A glycine lies exposed on a helix of our target, with small alanines around it, so the surface there offers a binder very little side chain to hold. The target is a nuclear transport factor 2 family protein from Actinomycetes, and the binder is a helical minibinder of 92 residues. Every structure and every effect on binding described here is computed, not measured.

Target sequence: MDETTAVEDARDGATTPSQVVTGFVAAFGTREAARLAPYLHEDIEFQAYGDAPVHGRDAVLAIWAGVFASMAAVEFRTLNRATNGDLVIEEQVHGLGLPGRPVAPIRNMAVYRVQHGRIIEWRDYTNPEYARTLM

Starting binder: SEEEKREFLRVFAKTVLKNAKFIVEILIEKGDLELIKEYLEQMAERQKDPEGLEILKRLVRKLIKYGIPKEEIRKMIENLGEFKEELLEVVD

Folding the sequences together gives this model.
Amino acid sequence: MDETTAVEDARDGATTPSQVVTGFVAAFGTREAARLAPYLHEDIEFQAYGDAPVHGRDAVLAIWAGVFASMAAVEFRTLNRATNGDLVIEEQVHGLGLPGRPVAPIRNMAVYRVQHGRIIEWRDYTNPEYARTLM
Amino acid sequence: SEEEKREFLRVFAKTVLKNAKFIVEILIEKGDLELIKEYLEQMAERQKDPEGLEILKRLVRKLIKYGIPKEEIRKMIENLGEFKEELLEVVD
Repeated sequence: MDETTAVEDARDGATTPSQVVTGFVAAFGTREAARLAPYLHEDIEFQAYGDAPVHGRDAVLAIWAGVFASMAAVEFRTLNRATNGDLVIEEQVHGLGLPGRPVAPIRNMAVYRVQHGRIIEWRDYTNPEYARTLM
Repeated sequence: SEEEKREFLRVFAKTVLKNAKFIVEILIEKGDLELIKEYLEQMAERQKDPEGLEILKRLVRKLIKYGIPKEEIRKMIENLGEFKEELLEVVD
């Protein structure tokens, strides 16, 4: 049960899309890419604003491992949420830290689609010009 | 698999480099040269392998491209231990 205990919220068939996303957003605080894995469908498509889509759980984990390694802080929190069936749409703060500077509270909109307790689509939207001013 | 592991590391390194360039660019624009030095030292400490050295070489080339004086860049890399000599070759 060690691995299933660590991923219980993401792999429990009774877990709602909203609960999956709550656990996923909270997991960023660990700064460990392995802790994101239970929330992600093997065939996930992830698209950050301004980038081409990325396919596959391992690729998404590699990206976020890179983000954790290169940023002094990564602090995500939910401001508002709307749900429609398997879709969860969130207004979030993506707190990103640079060396020796306060954590920048960057506003972000995210869309998640959840299937079988795992995120299979994830799209992020932000204003990169404004984000730059906060950093 | 070995192929999957190599692909993971490739995507990881690409992401680190992309973010490091973005961070350095912002710090240049803000004139925070001492913070650039601190960031390069943290990067060197976190990744002491050939990929980490390659990332640092790319960042030094970016500093040169943005017109940071070579004497300032030498100060930024002065405490990077075993990487210092190879990075000085990029500066000089």

That glycine is the target's G66. The binder's first helix runs across it and on toward the target's R132 and M135, while its second helix meets the target around S70 and P99. All mutations are in the binder, and each mutant is compared with the current lead, initially the starting design.

What happens to binding if we go with F12I/K18A/I23F? F12 covers the target's A65, G66 and A69, K18 forms a salt bridge with its D51, and I23 rests on its M71 and L98.

Prediction: It gets much weaker. The mutant cannot be placed reliably on the target. A ring and a charge disappear while bulk is added elsewhere, and any of these could be responsible.

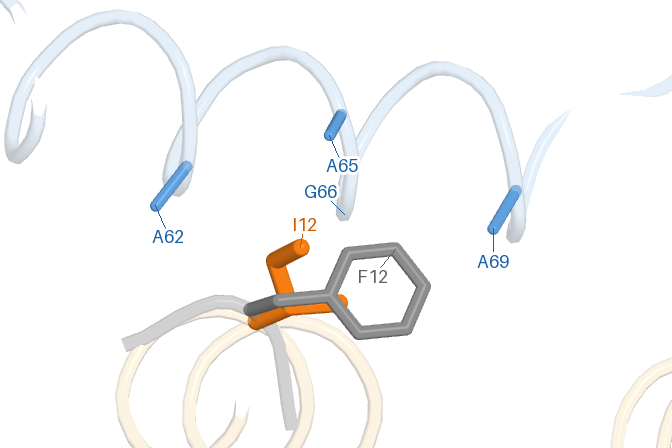
F12I beside the target's A62, A65, G66 and A69, with the old side chain gray, the new one orange and target residues blue. In every panel, a dashed line is a polar contact in that particular model; some don't hold up in repeat predictions, and the text doesn't count them.

Does F8W/E25R/K30E bind less well than the current lead? F8 lies against the target's L61 and A62, E25 pairs with its R132, and K30 sits near its similarly positive R101.

Prediction: Yes, far less well. W8 meets the target's D58, A62 and A65 but leaves L61, and R25 has no lasting contact. E30 gains a salt bridge with R101, so an attractive new charge pair evidently need not offset changes elsewhere.

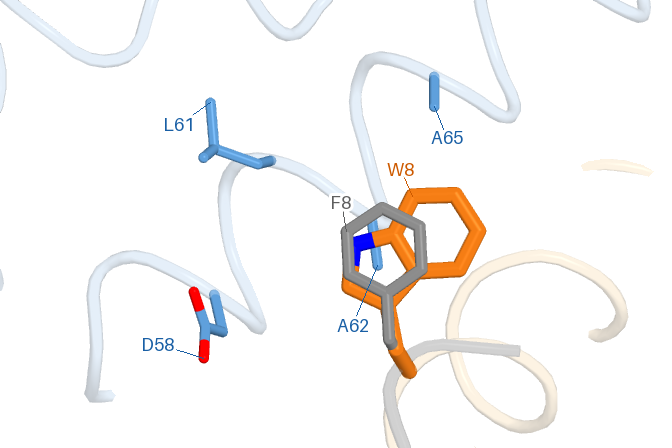
F8W with the target's D58, L61, A62 and A65.

What does F8T/E25Q do to affinity? Here the ring on the target's L61 and A62 becomes a small polar group, and the partner of its R132 becomes neutral.

Prediction: It lowers it. T8 only grazes the target's D58 and A62, and Q25 hardly reaches R132. Lost hydrophobic cover is a plausible cause, though the lost salt bridge may contribute.

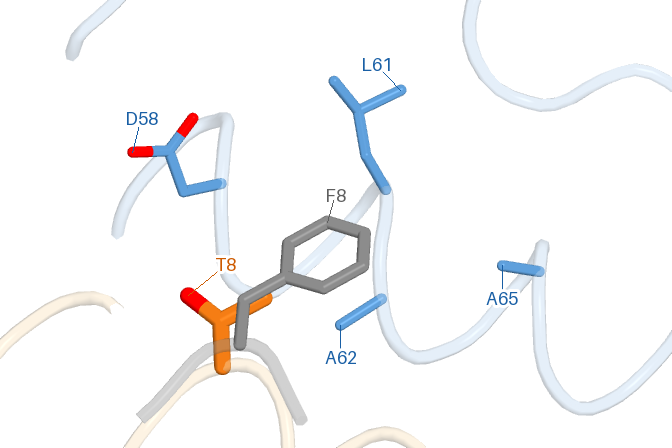
F8T with the target's D58, L61, A62 and A65.

How does binding respond to K18N/L35V/Q42I? K18 pairs with the target's D51, L35 leans on its R101, and Q42 brushes its P99.

Prediction: It weakens sharply, with no dependable bound arrangement. Asparagine cannot keep the salt bridge, and valine and isoleucine branch close to the backbone, which may suit the second helix poorly.

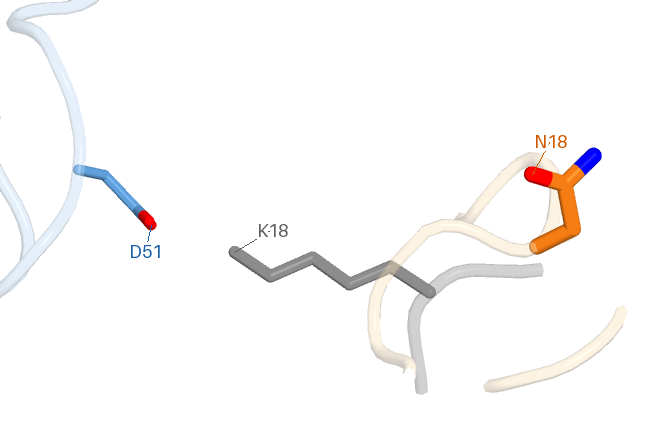
K18N near the target's D51, with the mutant overlaid on the lead's pose.

Is K30W/R46I a poorer binder than the lead? K30 lies against the target's R101, and R46 hydrogen bonds to the backbone of its A69.

Prediction: Yes, much poorer, and its position on the target is uncertain. Isoleucine has no side-chain donor for that hydrogen bond, and tryptophan may be awkward beside R101.

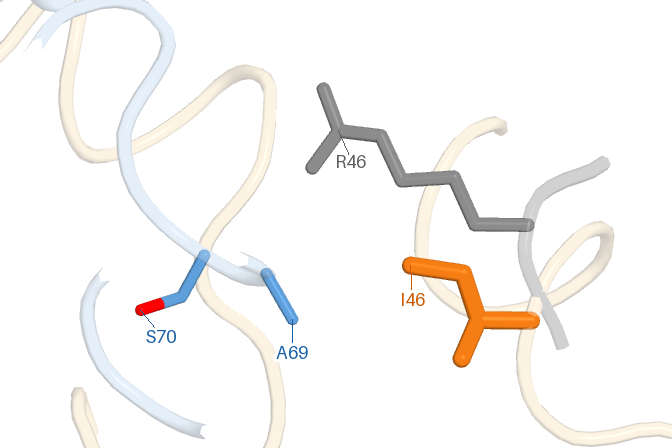
R46I near the target's A69 and S70, overlaid on the lead's pose.

Where does F12L/I26D/Y39I take affinity? F12 covers the target's G66 patch, I26 touches its R132 and M135, and Y39 contacts its P99 while hydrogen bonding to its S70 backbone.

Prediction: Far down. No convincing complex emerges. Both rings are gone, along with the tyrosine hydroxyl, and a charge beside the target's M135 is probably unwelcome.

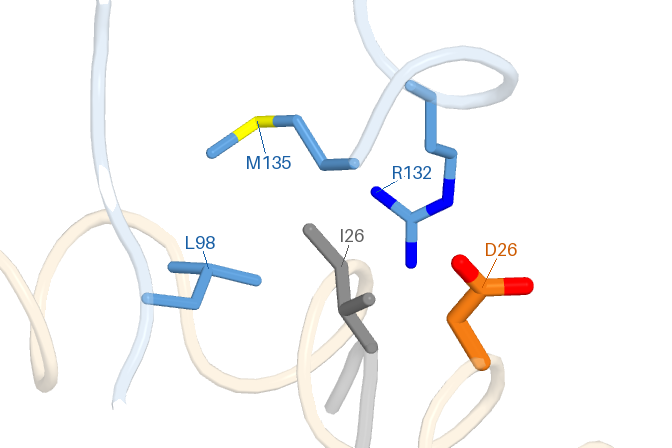
I26D near the target's L98, R132 and M135, overlaid on the lead's pose.

What happens to binding with I23M/E25L/Y39Q? I23 meets the target's M71 and L98, E25 its R132, and Y39 its S70 and P99.

Prediction: It becomes much weaker, without a trustworthy pose. Glutamine can still hydrogen bond but lacks tyrosine's reach and broad face, which is one possible cause among these mutations.

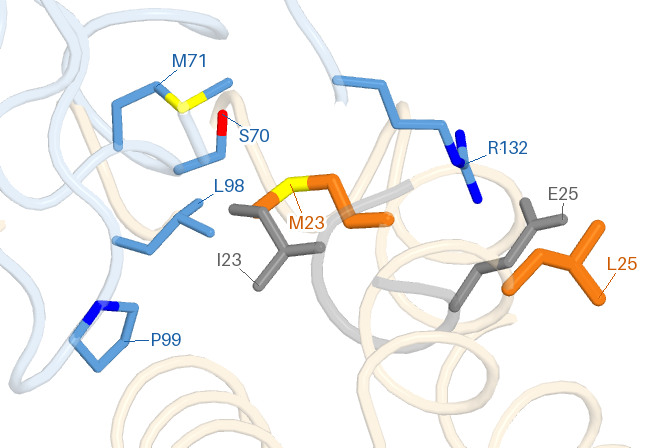
I23M and E25L near the target's S70, M71, L98, P99 and R132, overlaid on the lead's pose.

Does F12L/E25P bind less well than the lead? F12 spans the target's A65, G66 and A69, and E25 forms the salt bridge with its R132.

Prediction: Yes, by a wide margin, and the docking is unresolved. Proline tends to disrupt a helix, so we cannot blame leucine alone.

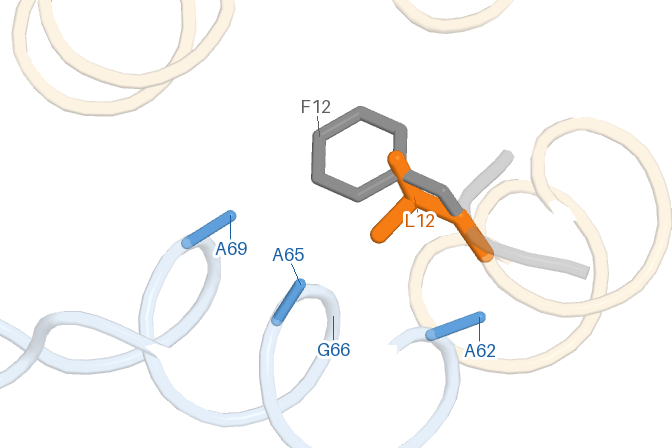
F12L with the target's A62, A65, G66 and A69.

What does F12N/I26H do to affinity? It makes polar both the residue over the target's G66 and the one against its R132 and M135.

Prediction: It lowers it greatly. H26 keeps its neighbors, while N12 touches the target's A62 and hydrogen bonds to its backbone. The binder's R46 gains a backbone hydrogen bond too, but its N19, F22 and E25 lose contacts. The new bonds seem poor compensation for uncovering the glycine patch.

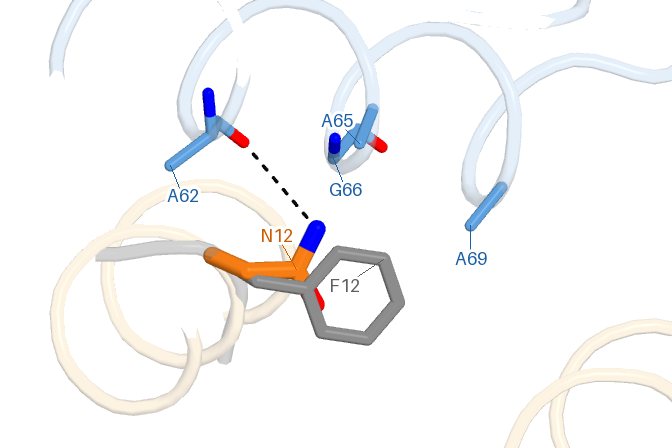
F12N with the target's A62, A65, G66 and A69.

What happens to binding if we choose T15S/E25D? T15 rests on the target's I63 and G66, and E25 pairs with its R132.

Prediction: It improves, and this mutant becomes the current lead. S15 stays against I63 and hydrogen bonds to its backbone, perhaps because the smaller side chain can aim its hydroxyl better. D25 only skims R132, and the binder's N19 leaves the target's M71. Neither mutation is tested alone, but the salt bridge at 25 appears dispensable.

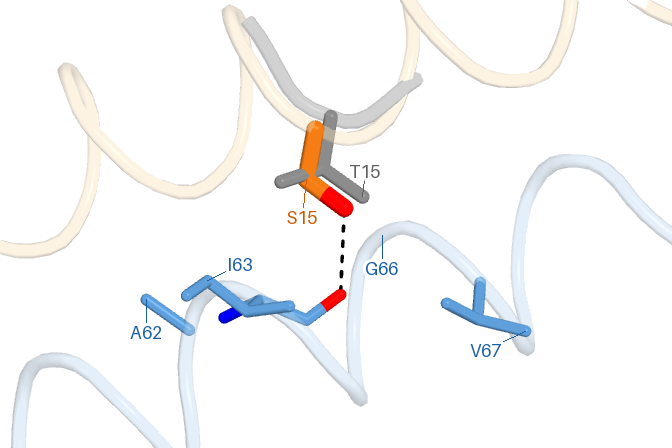
T15S with the target's A62, I63, G66 and V67.

Is F8L/F12G a weaker binder than this lead? F8 now contacts the target's D58, L61 and A62, and F12 still covers its A65, G66 and A69.

Prediction: Yes, far weaker. L8 shifts to the target's D58 and A59, and G12 scarcely meets A62 and G66, although the binder's I23 gains contact with the target's S70. A helix of small residues probably needs its partner to supply the bulk.

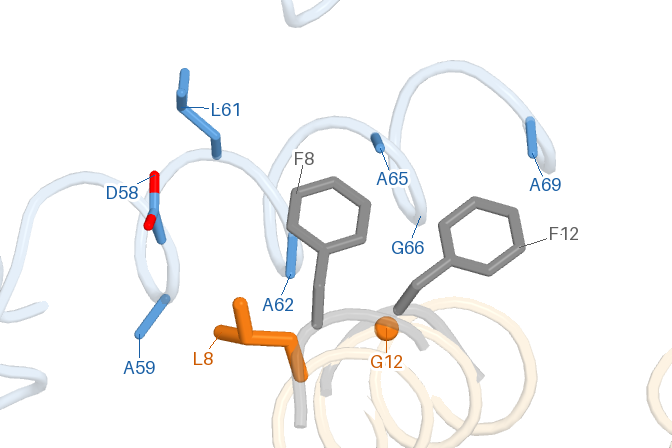
F8L and F12G with the target's D58, A59, L61, A62, A65, G66 and A69.

How does S15R/F22G affect affinity? S15 holds the backbone of the target's I63, and F22 leans on its R132.

Prediction: It falls steeply, and no reliable pose is found. Arginine is probably too large for serine's place, and glycine may loosen the helix.

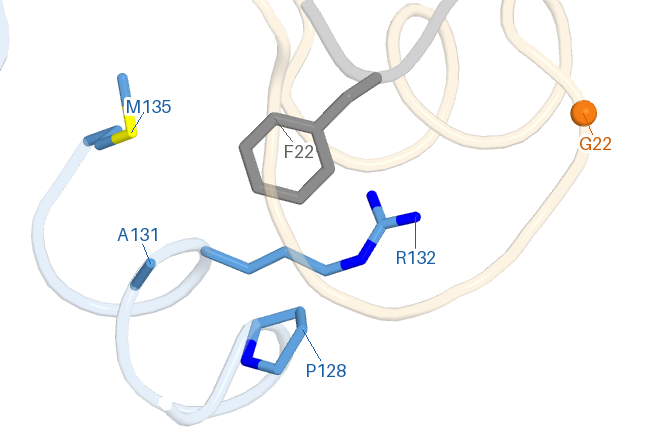
F22G near the target's P128, A131, R132 and M135, overlaid on the lead's pose.

What becomes of binding with F8S/V16N? F8 lies on the target's D58, L61 and A62, and V16 sits on its G66.

Prediction: It gets much weaker, leaving the placement in doubt. Both mutations put polar groups against a largely nonpolar surface, which likely makes shedding water more costly.

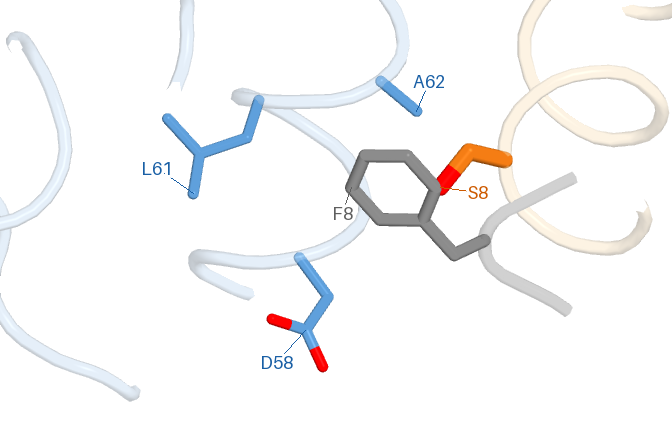
F8S with the target's D58, L61 and A62.

Does F8Y/I23S/Y39W bind less well than the lead? F8 meets the target around L61, I23 touches its M71 and L98, and Y39 bonds to its S70 backbone.

Prediction: Yes, much less well, with no settled pose. Serine gives up hydrophobic surface, and tryptophan, though aromatic, cannot put a donor where tyrosine does.

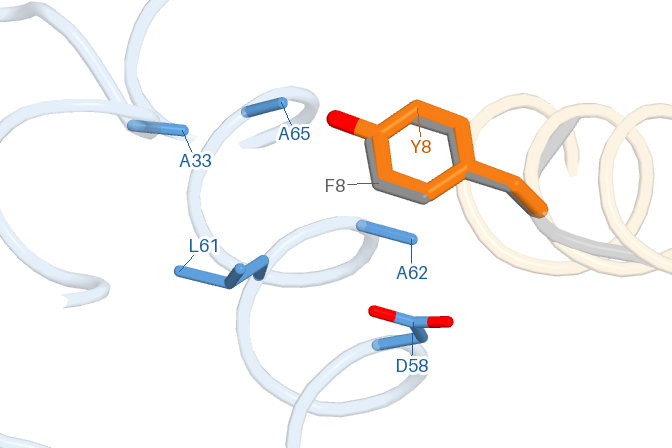
F8Y with the target's A33, D58, L61, A62 and A65.

What does F22M/Q42M/R46N do to affinity? F22 touches the target's R132 and Q42 its P99, while R46 bonds to its A69 backbone close to its positive R31.

Prediction: It raises it, so these mutations join T15S/E25D in the lead. M22 has little contact with R132, but M42 spreads over the target's S70, M71, A72 and P99. N46 keeps the backbone bond without the like charge. The binder's Y39 moves off P99 onto the target's S70 and L98, its M43 reaches S70, and its K30 stops leaning on R101. Fuller packing and less repulsion may both help, though their shares cannot be separated.

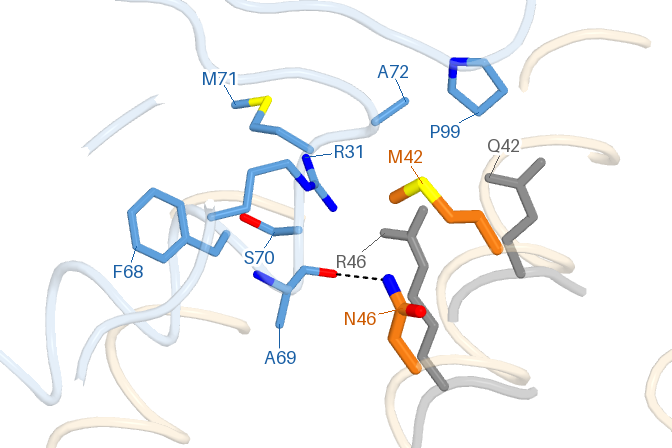
Q42M and R46N with the target's R31, F68, A69, S70, M71, A72 and P99.

What happens to binding if we make F8Y/Y39S? F8 contacts the target's D58, L61 and A62, and Y39 lies on its S70 and L98, bonding to the S70 backbone.

Prediction: It weakens greatly. Y8 keeps the same neighbors, whereas S39 makes no persistent contact. Despite some new packing elsewhere, the binder loses N19's hydrogen bond and M43's contact with the target's S70, plus D32's salt bridge with its R101. This points toward the missing tyrosine without clearing F8Y.

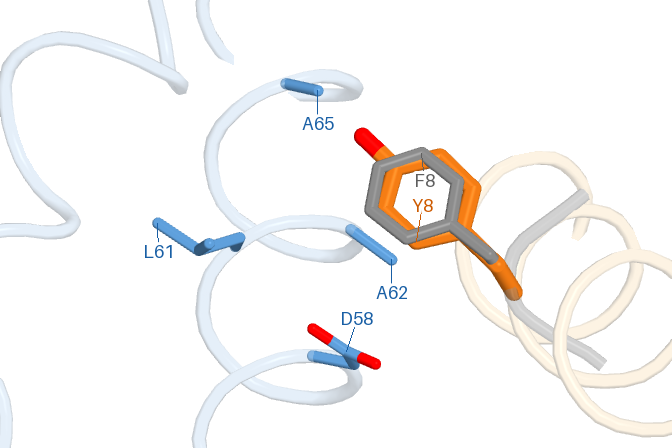
F8Y with the target's D58, L61, A62 and A65.

Is V11M/V16N/M43Y a poorer binder than the lead? V11 touches the target's A62, V16 its G66, and M43 its S70.

Prediction: Yes, far poorer, and it has no credible pose. Larger side chains may crowd these close contacts, and asparagine again brings polarity to the glycine.

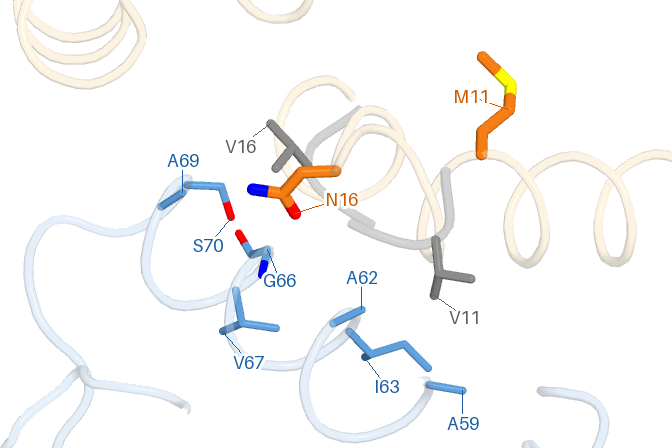
V11M and V16N near the target's A59, A62, I63, G66, V67, A69 and S70, overlaid on the lead's pose.

The best design therefore carries T15S/F22M/E25D/Q42M/R46N. It is predicted to bind far better than the start, with a confidently modelled interface.

Final binder: SEEEKREFLRVFAKSVLKNAKMIVDILIEKGDLELIKEYLEMMAENQKDPEGLEILKRLVRKLIKYGIPKEEIRKMIENLGEFKEELLEVVD

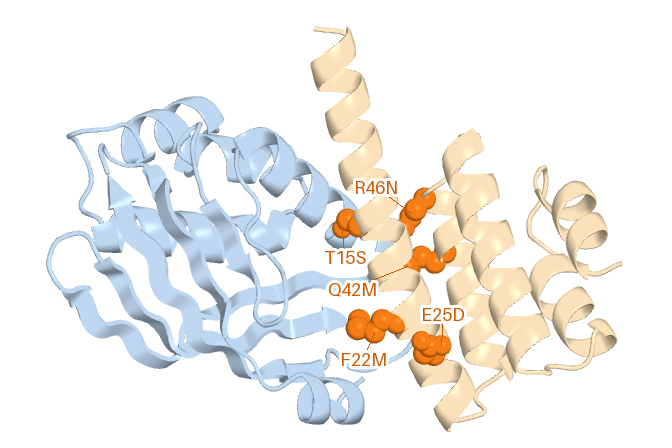
The final complex, with the target pale blue, the binder pale orange and side chains that differ from the start as orange spheres.

So what does this target want? With mutations always made in groups, each preference is an inference. Along the target's helix, the predictions favor the binder's F8 and F12 for broad nonpolar cover, compact V11 and V16, and a small hydrogen-bond donor at 15. Around the target's A69 and S70, they favor hydrogen bonds from the binder's N19, Y39 and neutral N46, with methionines at 42 and 43. The binder's I23, I26 and L35 extend the packing, and its K18, E29 and D32 pair with the target's D51, R132 and R101, respectively. The ring at 22 and the salt bridge at 25 seem expendable. The predictions argue against replacing the rings at 8, 12 and 39, putting polar groups at 12 or 16, crowding position 15, or placing proline or glycine in the first helix.